Q: What is the target?

A: It is a DUF4351 domain-containing protein from Cyanophyceae, possibly just one domain of it. The binder is a nanobody of 126 residues.

Q: Here is the target sequence: MKESVVYQEILERGKREEALLLTLRLLMRRIGEVAPQLQTQIQNLTTAQLEELGVALLDFNNAADLTAWLQNQFA

And here is the starting nanobody: QVQLVESGGGLVQAGDSLRLSCAASGRTSDILVVAWFRQAPGKEREFVAAILWLIDSTYYADSVRGRFTISKDNAKNTVNLRMNSLKSEDTAIYYCAASSSPSLSGIPLESFYDYWGQGTQVTVSS

This is the structural model for those sequences.
Amino acid sequence: MKESVVYQEILERGKREEALLLTLRLLMRRIGEVAPQLQTQIQNLTTAQLEELGVALLDFNNAADLTAWLQNQFA
Amino acid sequence: QVQLVESGGGLVQAGDSLRLSCAASGRTSDILVVAWFRQAPGKEREFVAAILWLIDSTYYADSVRGRFTISKDNAKNTVNLRMNSLKSEDTAIYYCAASSSPSLSGIPLESFYDYWGQGTQVTVSS
């Protein structure tokens, strides 16, 4: 059964939420557990920034690399 | 494997509130979406509400929007459904379901969910 409001919500925000879920999974595989504070910052990134993070995380070795990357997004 | 156990069902009067809980155990680290479905006698099982595990996002069927609230407690691996202003048409077996798929267009569909609880009965008398 198809619910019109829930489908509208998926159309409006689903792709971004899918990108967030994938990015968080990749980060956890790459550098382990991601602190809640950093998860919150990631959730506030634009779609373009999430795409950039997806590429950059391939070079991360630890949580400090993520922290530094996030800090540079505001420069 | 993931096991889901629902609790909190019962018999209530129209207008009452009830809180359902879903406890998840086993290999829960890959779970991305948890939802409630319900099945009234003689009807198809229908979507009620869903919550995304990693990013506090919720979805609701039209029939329950504004009356039901889905929430989670990550420390206890539980998902709750607070049901307010219950009506006789809310009478059903309520099922907890979980998915590890990030393909969110599937949220309202039974086939999206890999794990299911056995259900808890909610009966609303007028």
């Amino acid at each position: 059964m198809k619910e019109s409001v829930v489908y509208q919500e998926i159309l409006e925000r689903g792709k971004r939420e899918e990108a967030l879920l994938l990015t968080l999974r990749l980060l956890m595989r790459r550098i382990g557990e991601v602190a809640p504070q950093l998860q919150t910052q990631i959730q506030n990134l634009t779609t373009a920034q999430l795409e950039e993070l997806g590429v950059a995380l391939l070079d991360f070795n630890n949580a400090a690399d993520l922290t530094a990357w996030l800090q540079n997004q505001f420069a | 494997q993931v096991q889901l156990v629902e609790s909190g069902g019962g018999l209530v009067q129209a207008g009452d509130s009830l809180r359902l809980s879903c406890a998840a155990s086993g290999r829960t680290s890959d779970i991305l979406v948890v939802a409630w479905f319900r099945q009234a006698p003689g009807k198809e099982r229908e979507f009620v509400a869903a919550i995304l595990w990693l990013i506090d996002s919720t979805y609701y069927a039209d029939s329950v929007r504004g009356r039901f609230t889905i929430s989670k407690d990550n420390a206890k691996n539980t998902v709750n459904l607070r049901m307010n202003s219950l009506k006789s048409e809310d009478t059903a077996i309520y099922y907890c379901a979980a998915s590890s798929s990030p393909s969110l267009s599937g949220i309202p569909l039974e086939s999206f969910y890999d794990y299911w609880g056995q259900g808890t009965q909610v009966t609303v008398s007028s």

Where do they meet?

A: The site is mostly helical. The target offers nonpolar side chains, including Val6, Ile10, Leu21 and Leu24, among charged ones such as Glu9, Arg13, Glu17, Glu18 and Arg25. Numbering is sequential along each chain, with no antibody scheme. Every structure and binding effect here comes from computation, not measurement. Each candidate is compared with the baseline, the best design so far. Mutations are always in the nanobody, and the residues they touch are the target's.

Q: In CDR3, Leu104 lies against the target's Glu17, Glu18 and Leu21, while Ser105 grazes Tyr7, Ile10 and Glu18. What about Leu104 to Asn with Ser105 to Phe?

A: The pair is predicted to be harmful. Asn104 keeps a backbone hydrogen bond to Glu18 but leaves Glu17 and Leu21. Phe105 settles on Ile10, which perhaps cannot repay the lost nonpolar cover.

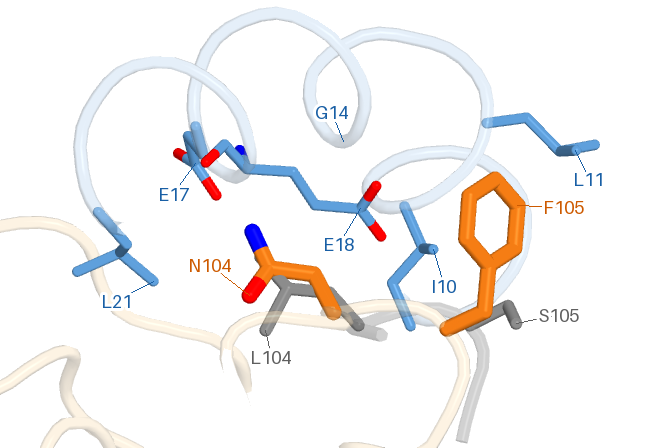
Leu104 to Asn and Ser105 to Phe near the target's Ile10, Glu18 and Leu21, with old side chains gray, new ones orange and target residues blue. Each close-up shows one of several predicted models, with close polar atoms joined by dashes; the discussion ignores those that don't recur across predictions.

Q: In CDR2, Leu54 touches Leu21, Leu24 and Met28; Ile55 touches Glu17, Leu20, Leu21 and Gln43; and Ser57 hydrogen-bonds to Arg13 and Glu17. What of Leu54 to Val, Ile55 to Lys and Ser57 to His, plus Ser105 to Val?

A: This is predicted to be very harmful, and no reliable complex emerges. Placing lysine's charge against the target's leucines is one plausible cause.

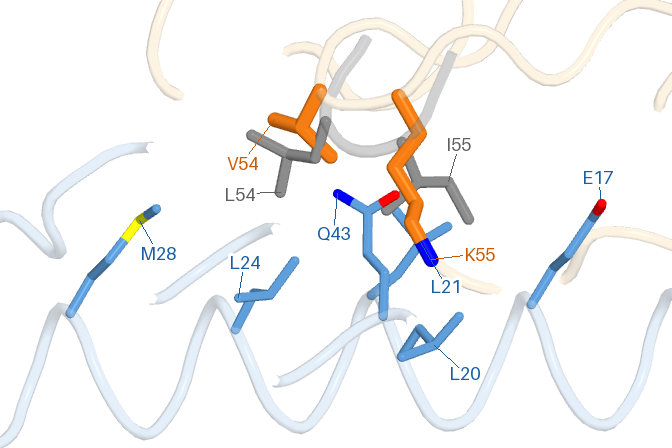
Ile55 to Lys and Leu54 to Val, overlaid on the baseline pose by the target's Leu20, Leu21 and Leu24.

Q: CDR1's Leu32 rests on Arg25. In CDR3, Ser103 brushes Glu18, Ile107 brushes Ile10, and Pro108 covers Val6, Tyr7 and Ile10. Suppose we take Leu32 to Phe, Ser103 to Tyr, Ile107 to Thr and Pro108 to Glu?

A: Together they are predicted to be severely harmful, leaving the docking uncertain. Glutamate may suit the nonpolar patch under position 108 poorly.

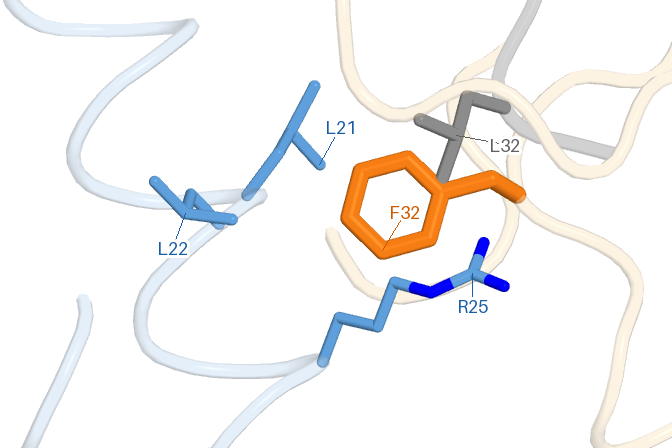
Leu32 to Phe beside the target's Leu21, Leu22 and Arg25.

Q: CDR2's Leu52 contacts Glu17 and Leu21, and Thr58's backbone bonds to Arg13. Tyr59 spans Val6, Glu9, Ile10 and Arg13, hydrogen-bonding to Arg13 and Glu17. How do Leu52 to Asn, Ile55 to His, Thr58 to Gln and Tyr59 to His fare?

A: They are predicted to be very harmful, with no dependable pose. Both aliphatic side chains on Leu21 turn polar and the tyrosine hydroxyl disappears, so several anchors probably go at once.

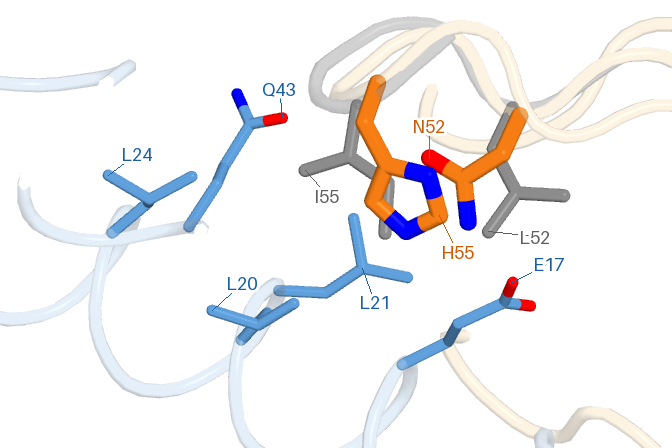
Ile55 to His and Leu52 to Asn, superimposed on the baseline pose near the target's Glu17 and Leu21.

Q: Pro102 in CDR3 hardly reaches Glu18. What about Pro102 to Val, with Leu104 to Val over Glu17, Glu18 and Leu21?

A: This candidate is predicted to be helpful and becomes the baseline. Val102 takes over contact with Leu21, while Val104 fits against Gly14, Glu17 and Glu18 and retains the backbone bond. The two valines seem to share the surface well, keeping Leu21 covered.

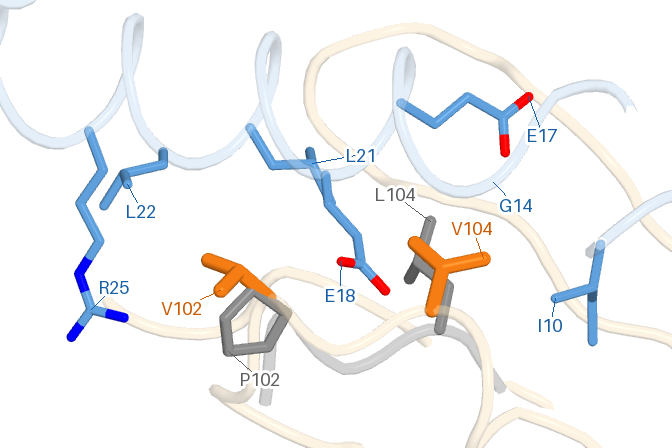
Leu104 to Val and Pro102 to Val along the target's Gly14, Glu17, Glu18 and Leu21.

Q: And Ile55 to His, at the spot touching Leu20 and Leu21, with Ser103 to Trp at the edge of Glu18?

A: That is predicted to be strongly harmful, and the nanobody cannot be placed reliably. A polar ring may fit poorly among the leucines, though the bulky tryptophan could also be responsible.

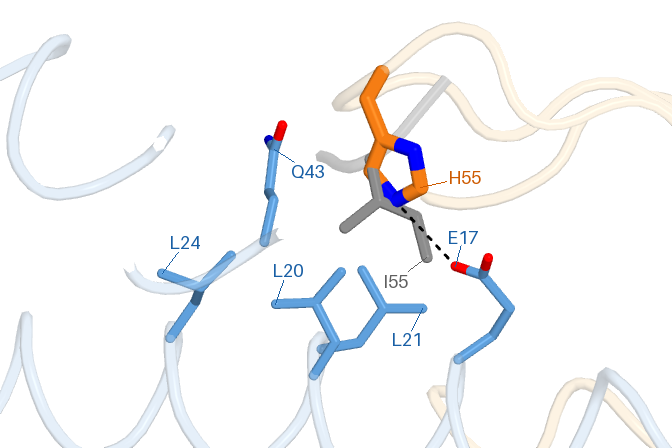
Ile55 to His beside the target's Glu17, Leu20, Leu21 and Gln43.

Q: Thr58 binds Arg13 through its backbone, and Ser105 skims Ile10 and Glu18. What follows from Thr58 to Ser and Ser105 to Lys?

A: The pair is predicted to be harmless but no improvement, so the baseline stays. Ser58 makes the same bond and Lys105 remains peripheral, presumably because neither side chain does much at the interface.

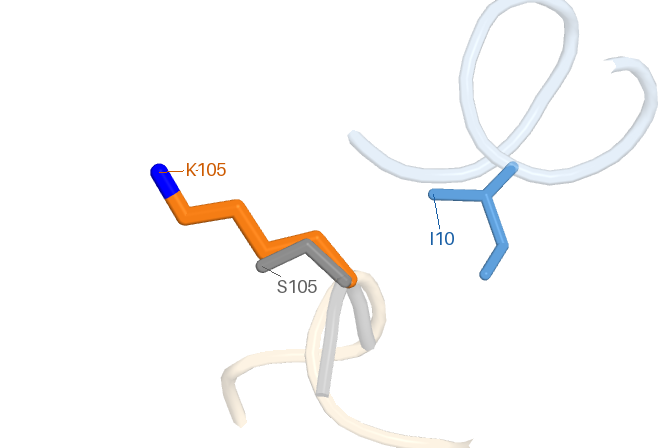
Ser105 to Lys near the target's Ile10.

Q: Leu32 now only grazes Arg25, Tyr59 still bonds to Arg13 and Glu17, and Pro108 sits on Val6 and Ile10. What about Leu32 to Lys, Tyr59 to Arg, Ser105 to Ala and Pro108 to Glu?

A: The set is predicted to be very harmful, giving no trustworthy pose. Positive charges beside the target's Arg25 and Arg13, or an acid on its nonpolar patch, could each contribute.

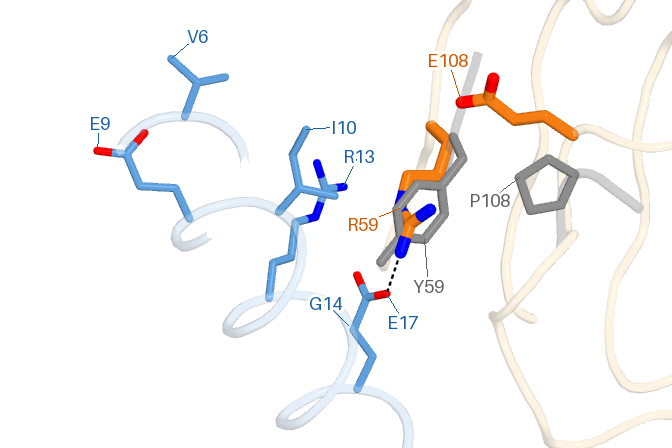
Tyr59 to Arg and Pro108 to Glu by the target's Val6, Ile10 and Arg13.

Q: What if the neighbors that both hydrogen-bond to Arg13 change, Thr58 to Pro and Tyr59 to Val?

A: This is predicted to be severely harmful, and the binding mode is unresolved. Proline may distort the backbone, and valine has neither tyrosine's reach nor its hydroxyl.

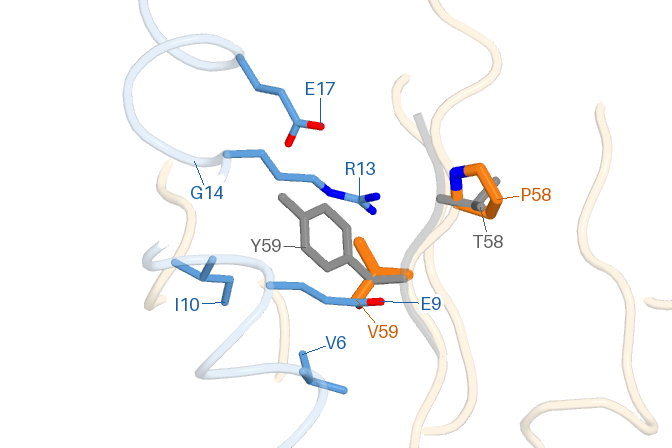
Tyr59 to Val and Thr58 to Pro, overlaid on the baseline pose near the target's Arg13 and Glu17.

Q: Leu32, Ser103 and Ser105 make only glancing contacts, and Pro108 covers Val6 and Ile10. How about Leu32 to Phe, Ser103 to His, Ser105 to Ala and Pro108 to Leu?

A: These are predicted to be helpful, and all four carry forward. Phe32 leans on Arg25, His103 hydrogen-bonds to Glu18, Leu108 keeps the nonpolar patch, and Ala105 stays marginal. The nanobody's Ile107 also settles on Ile10, and its Asp62 bonds to Val6's backbone. Firmer contact at the margins likely explains the gain, though no single mutation can be credited.

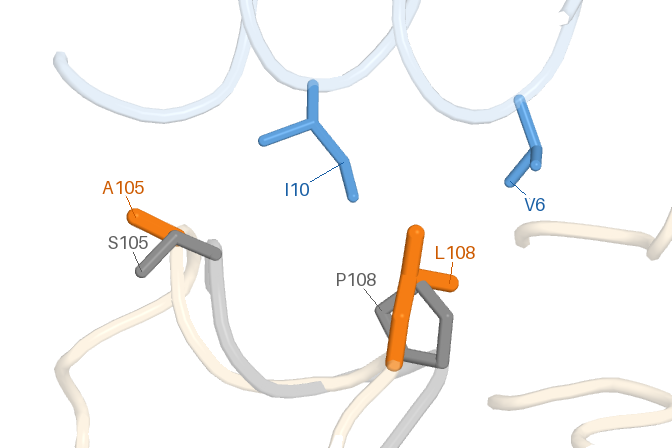
Pro108 to Leu and Ser105 to Ala near the target's Val6 and Ile10.

Q: Leu52 lies on Glu17 and Leu21, and Leu54 now on Leu24. What do Leu52 to Glu and Leu54 to Ser do?

A: They are predicted to be very harmful, with no convincing complex. Nonpolar contact is probably lost, and Glu52 may repel the target's Glu17.

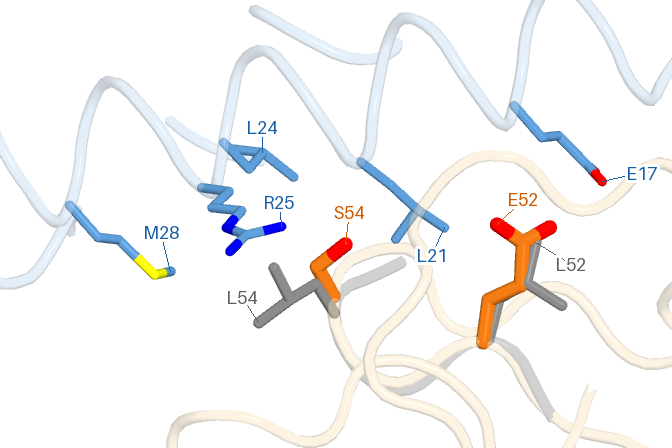
Leu54 to Ser and Leu52 to Glu, superimposed on the baseline pose by the target's Glu17, Leu21 and Leu24.

Q: And Leu52 to Tyr at that same spot, with Leu108 to Arg over Val6 and Ile10?

A: The combination is predicted to be strongly harmful, and the pose is uncertain. Tyrosine may crowd the helix, while arginine brings charge to a nonpolar surface.

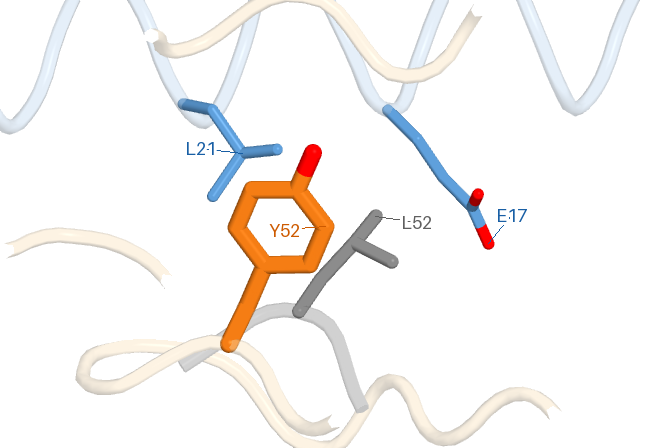
Leu52 to Tyr beside the target's Glu17 and Leu21.

Q: Ser57 hydrogen-bonds to Glu17. What about Ser57 to Arg, with Leu108 to Ile on the Val6 and Ile10 patch?

A: This one is predicted to be harmful. Arg57 forms a salt bridge with Glu17, but the nanobody's Tyr59 loses its bond to Arg13, and Ile108 scarcely reaches the patch. Those losses apparently outweigh the new charge pair.

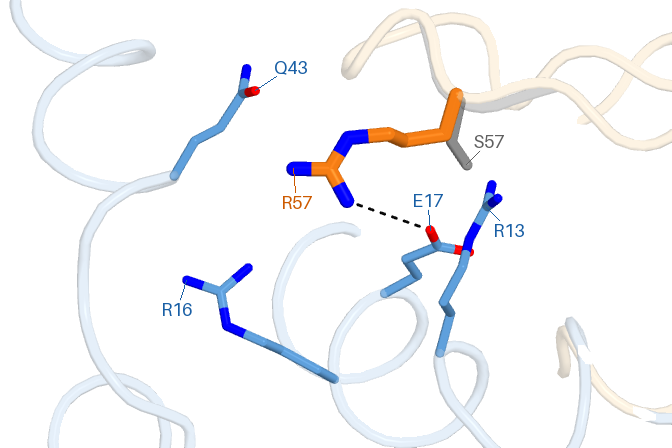
Ser57 to Arg among the target's Arg13, Arg16 and Glu17.

Q: Leu54 touches Leu24, Tyr59 bonds to Arg13 and Glu17, Ser100 brushes Arg25, and Val102 meets Leu21 and Leu22. What of Leu54 to Ile, Tyr59 to Trp, Ser100 to Phe and Val102 to Ile?

A: The candidate is predicted to be very harmful. Ile102 keeps its partners, but Ile54 makes only faint contact and Phe100 nothing steady. Trp59 loses both hydrogen bonds and its contact with Val6, suggesting that an aromatic ring alone cannot replace tyrosine.

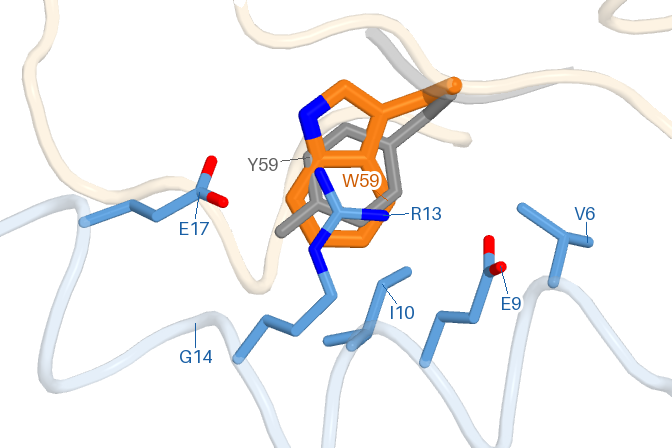
Tyr59 to Trp near the target's Glu9, Ile10, Arg13 and Glu17.

Q: With Val102 on Leu21 and Leu22, and His103 bonded to Glu18, what about Val102 to Arg and His103 to Tyr?

A: The pair is predicted to be harmful. Arg102 still touches both leucines, but Tyr103 loses the hydrogen bond. The nanobody's Leu52, Tyr59 and Val104 each shed a contact too, so the larger side chains may disturb the overall fit.

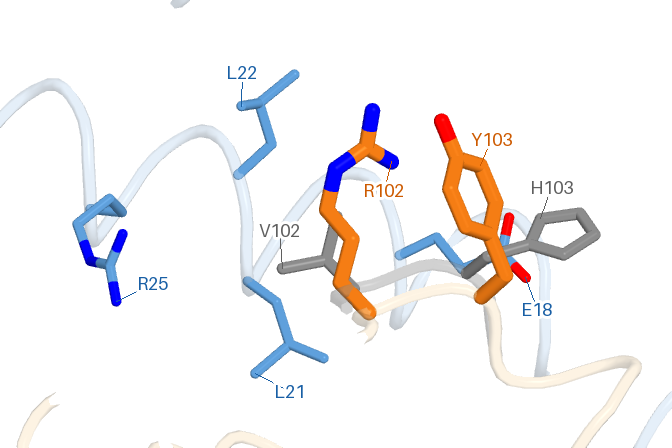
Val102 to Arg and His103 to Tyr by the target's Glu18, Leu21 and Leu22.

Q: Leu54 rests on Leu24, and Ser100 is just within reach of Arg25. How do Leu54 to Pro and Ser100 to Arg fare?

A: They are predicted to be helpful and join the baseline. Pro54 lies against Leu21, as does the nanobody's Phe32, while Arg100 only skims Arg25. Proline may stiffen CDR2 favorably, but the contacts do not clearly explain the gain.

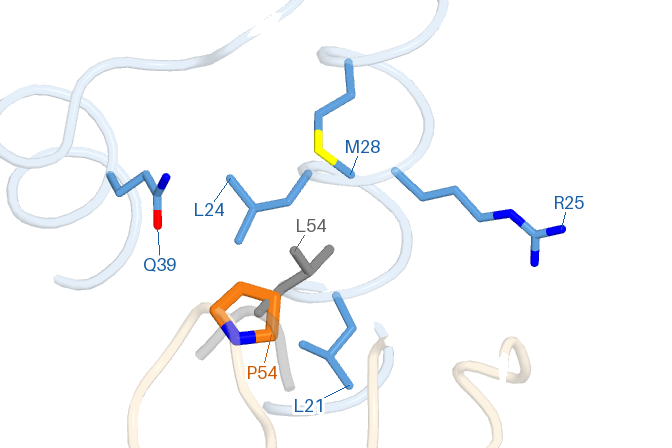
Leu54 to Pro near the target's Leu21, Leu24 and Met28.

Q: Leu52 and Ile55 both contact Glu17 and Leu21. What about Leu52 to Gly and Ile55 to Leu?

A: This is predicted to be severely harmful, with no reliable docking. Glycine probably leaves a gap over Leu21, and leucine's different branching may add to the problem.

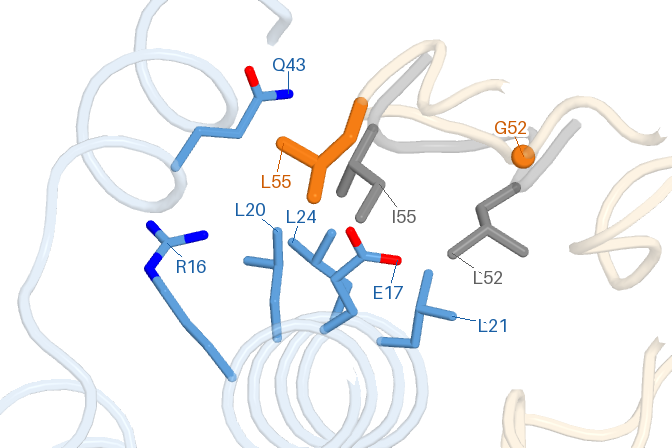
Ile55 to Leu and Leu52 to Gly beside the target's Glu17, Leu20 and Leu21.

Q: And Leu52 to Gln, with Ser57 to His where serine bonds to Glu17?

A: Together they are predicted to be very harmful, and no pose is credible. Glutamine makes the cover on Leu21 polar, and histidine may be too large for serine's place.

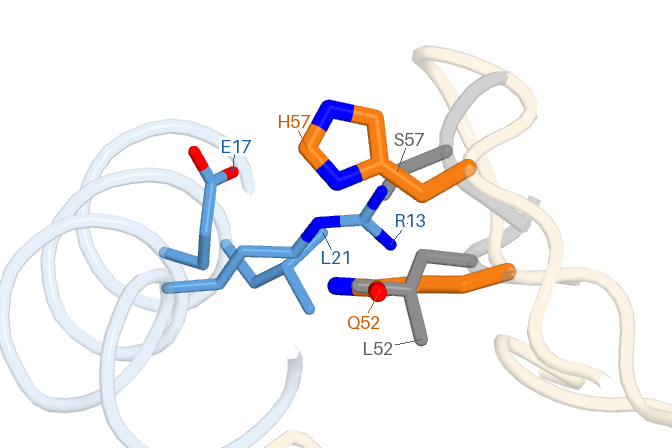
Ser57 to His and Leu52 to Gln near the target's Arg13, Glu17 and Leu21.

Q: Phe32 spans Leu21, Arg25 and Met28, Pro54 touches Leu21, Val102 meets Leu21 and Leu22, and Leu108 covers Val6 and Ile10. What about Phe32 to Tyr, Pro54 to Leu, Val102 to Leu and Leu108 to Tyr?

A: The set is predicted to be strongly harmful. Leu54 and Leu102 still meet target leucines, but Tyr32 gives up Leu21 and Met28 while bonding to Arg25, and Tyr108 trades Val6 for Met1. The nanobody's His103 and Val104 also lose some packing, so the added bulk may unsettle CDR3.

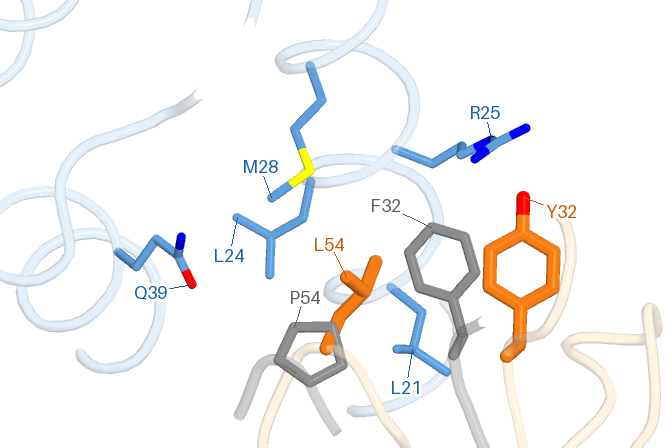
Pro54 to Leu and Phe32 to Tyr by the target's Leu21, Arg25 and Met28.

Q: Which design comes out best?

A: The one carrying Phe32, Pro54, Arg100, Val102, His103, Val104, Ala105 and Leu108. It is predicted to be far better than the start, with a confidently modelled interface.

Its sequence is: QVQLVESGGGLVQAGDSLRLSCAASGRTSDIFVVAWFRQAPGKEREFVAAILWPIDSTYYADSVRGRFTISKDNAKNTVNLRMNSLKSEDTAIYYCAASRSVHVAGILLESFYDYWGQGTQVTVSS

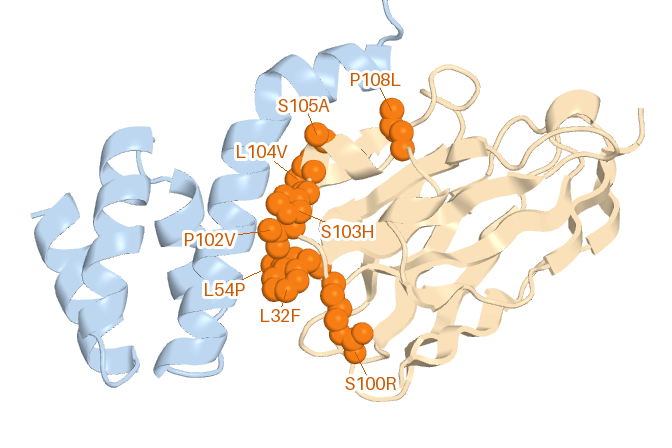
The whole final complex, with the target pale blue, the nanobody pale orange and side chains that differ from the start as orange spheres.

Q: What does this target want from a binder?

A: The predictions favor nonpolar cover for the target's Leu21, from Phe32, Leu52, Pro54, Ile55 and Val102, and for its Val6 and Ile10, from Leu108 with Ile107 alongside. They favor hydrogen bonds to the charged residues in between: Tyr59 to Arg13 and Glu17, a small Ser57 to Glu17, position 58's backbone to Arg13, and His103 and the backbone of a compact Val104 to Glu18. In the framework, Asp62 bonds to the target's backbone and Arg65 pairs with Glu9.

Position 105 looks tolerant. The predictions argue against replacing Leu52, Ile55 or Tyr59, enlarging Ser57, or putting charge at 108, though each of those mutations comes with others, so individual blame remains an inference.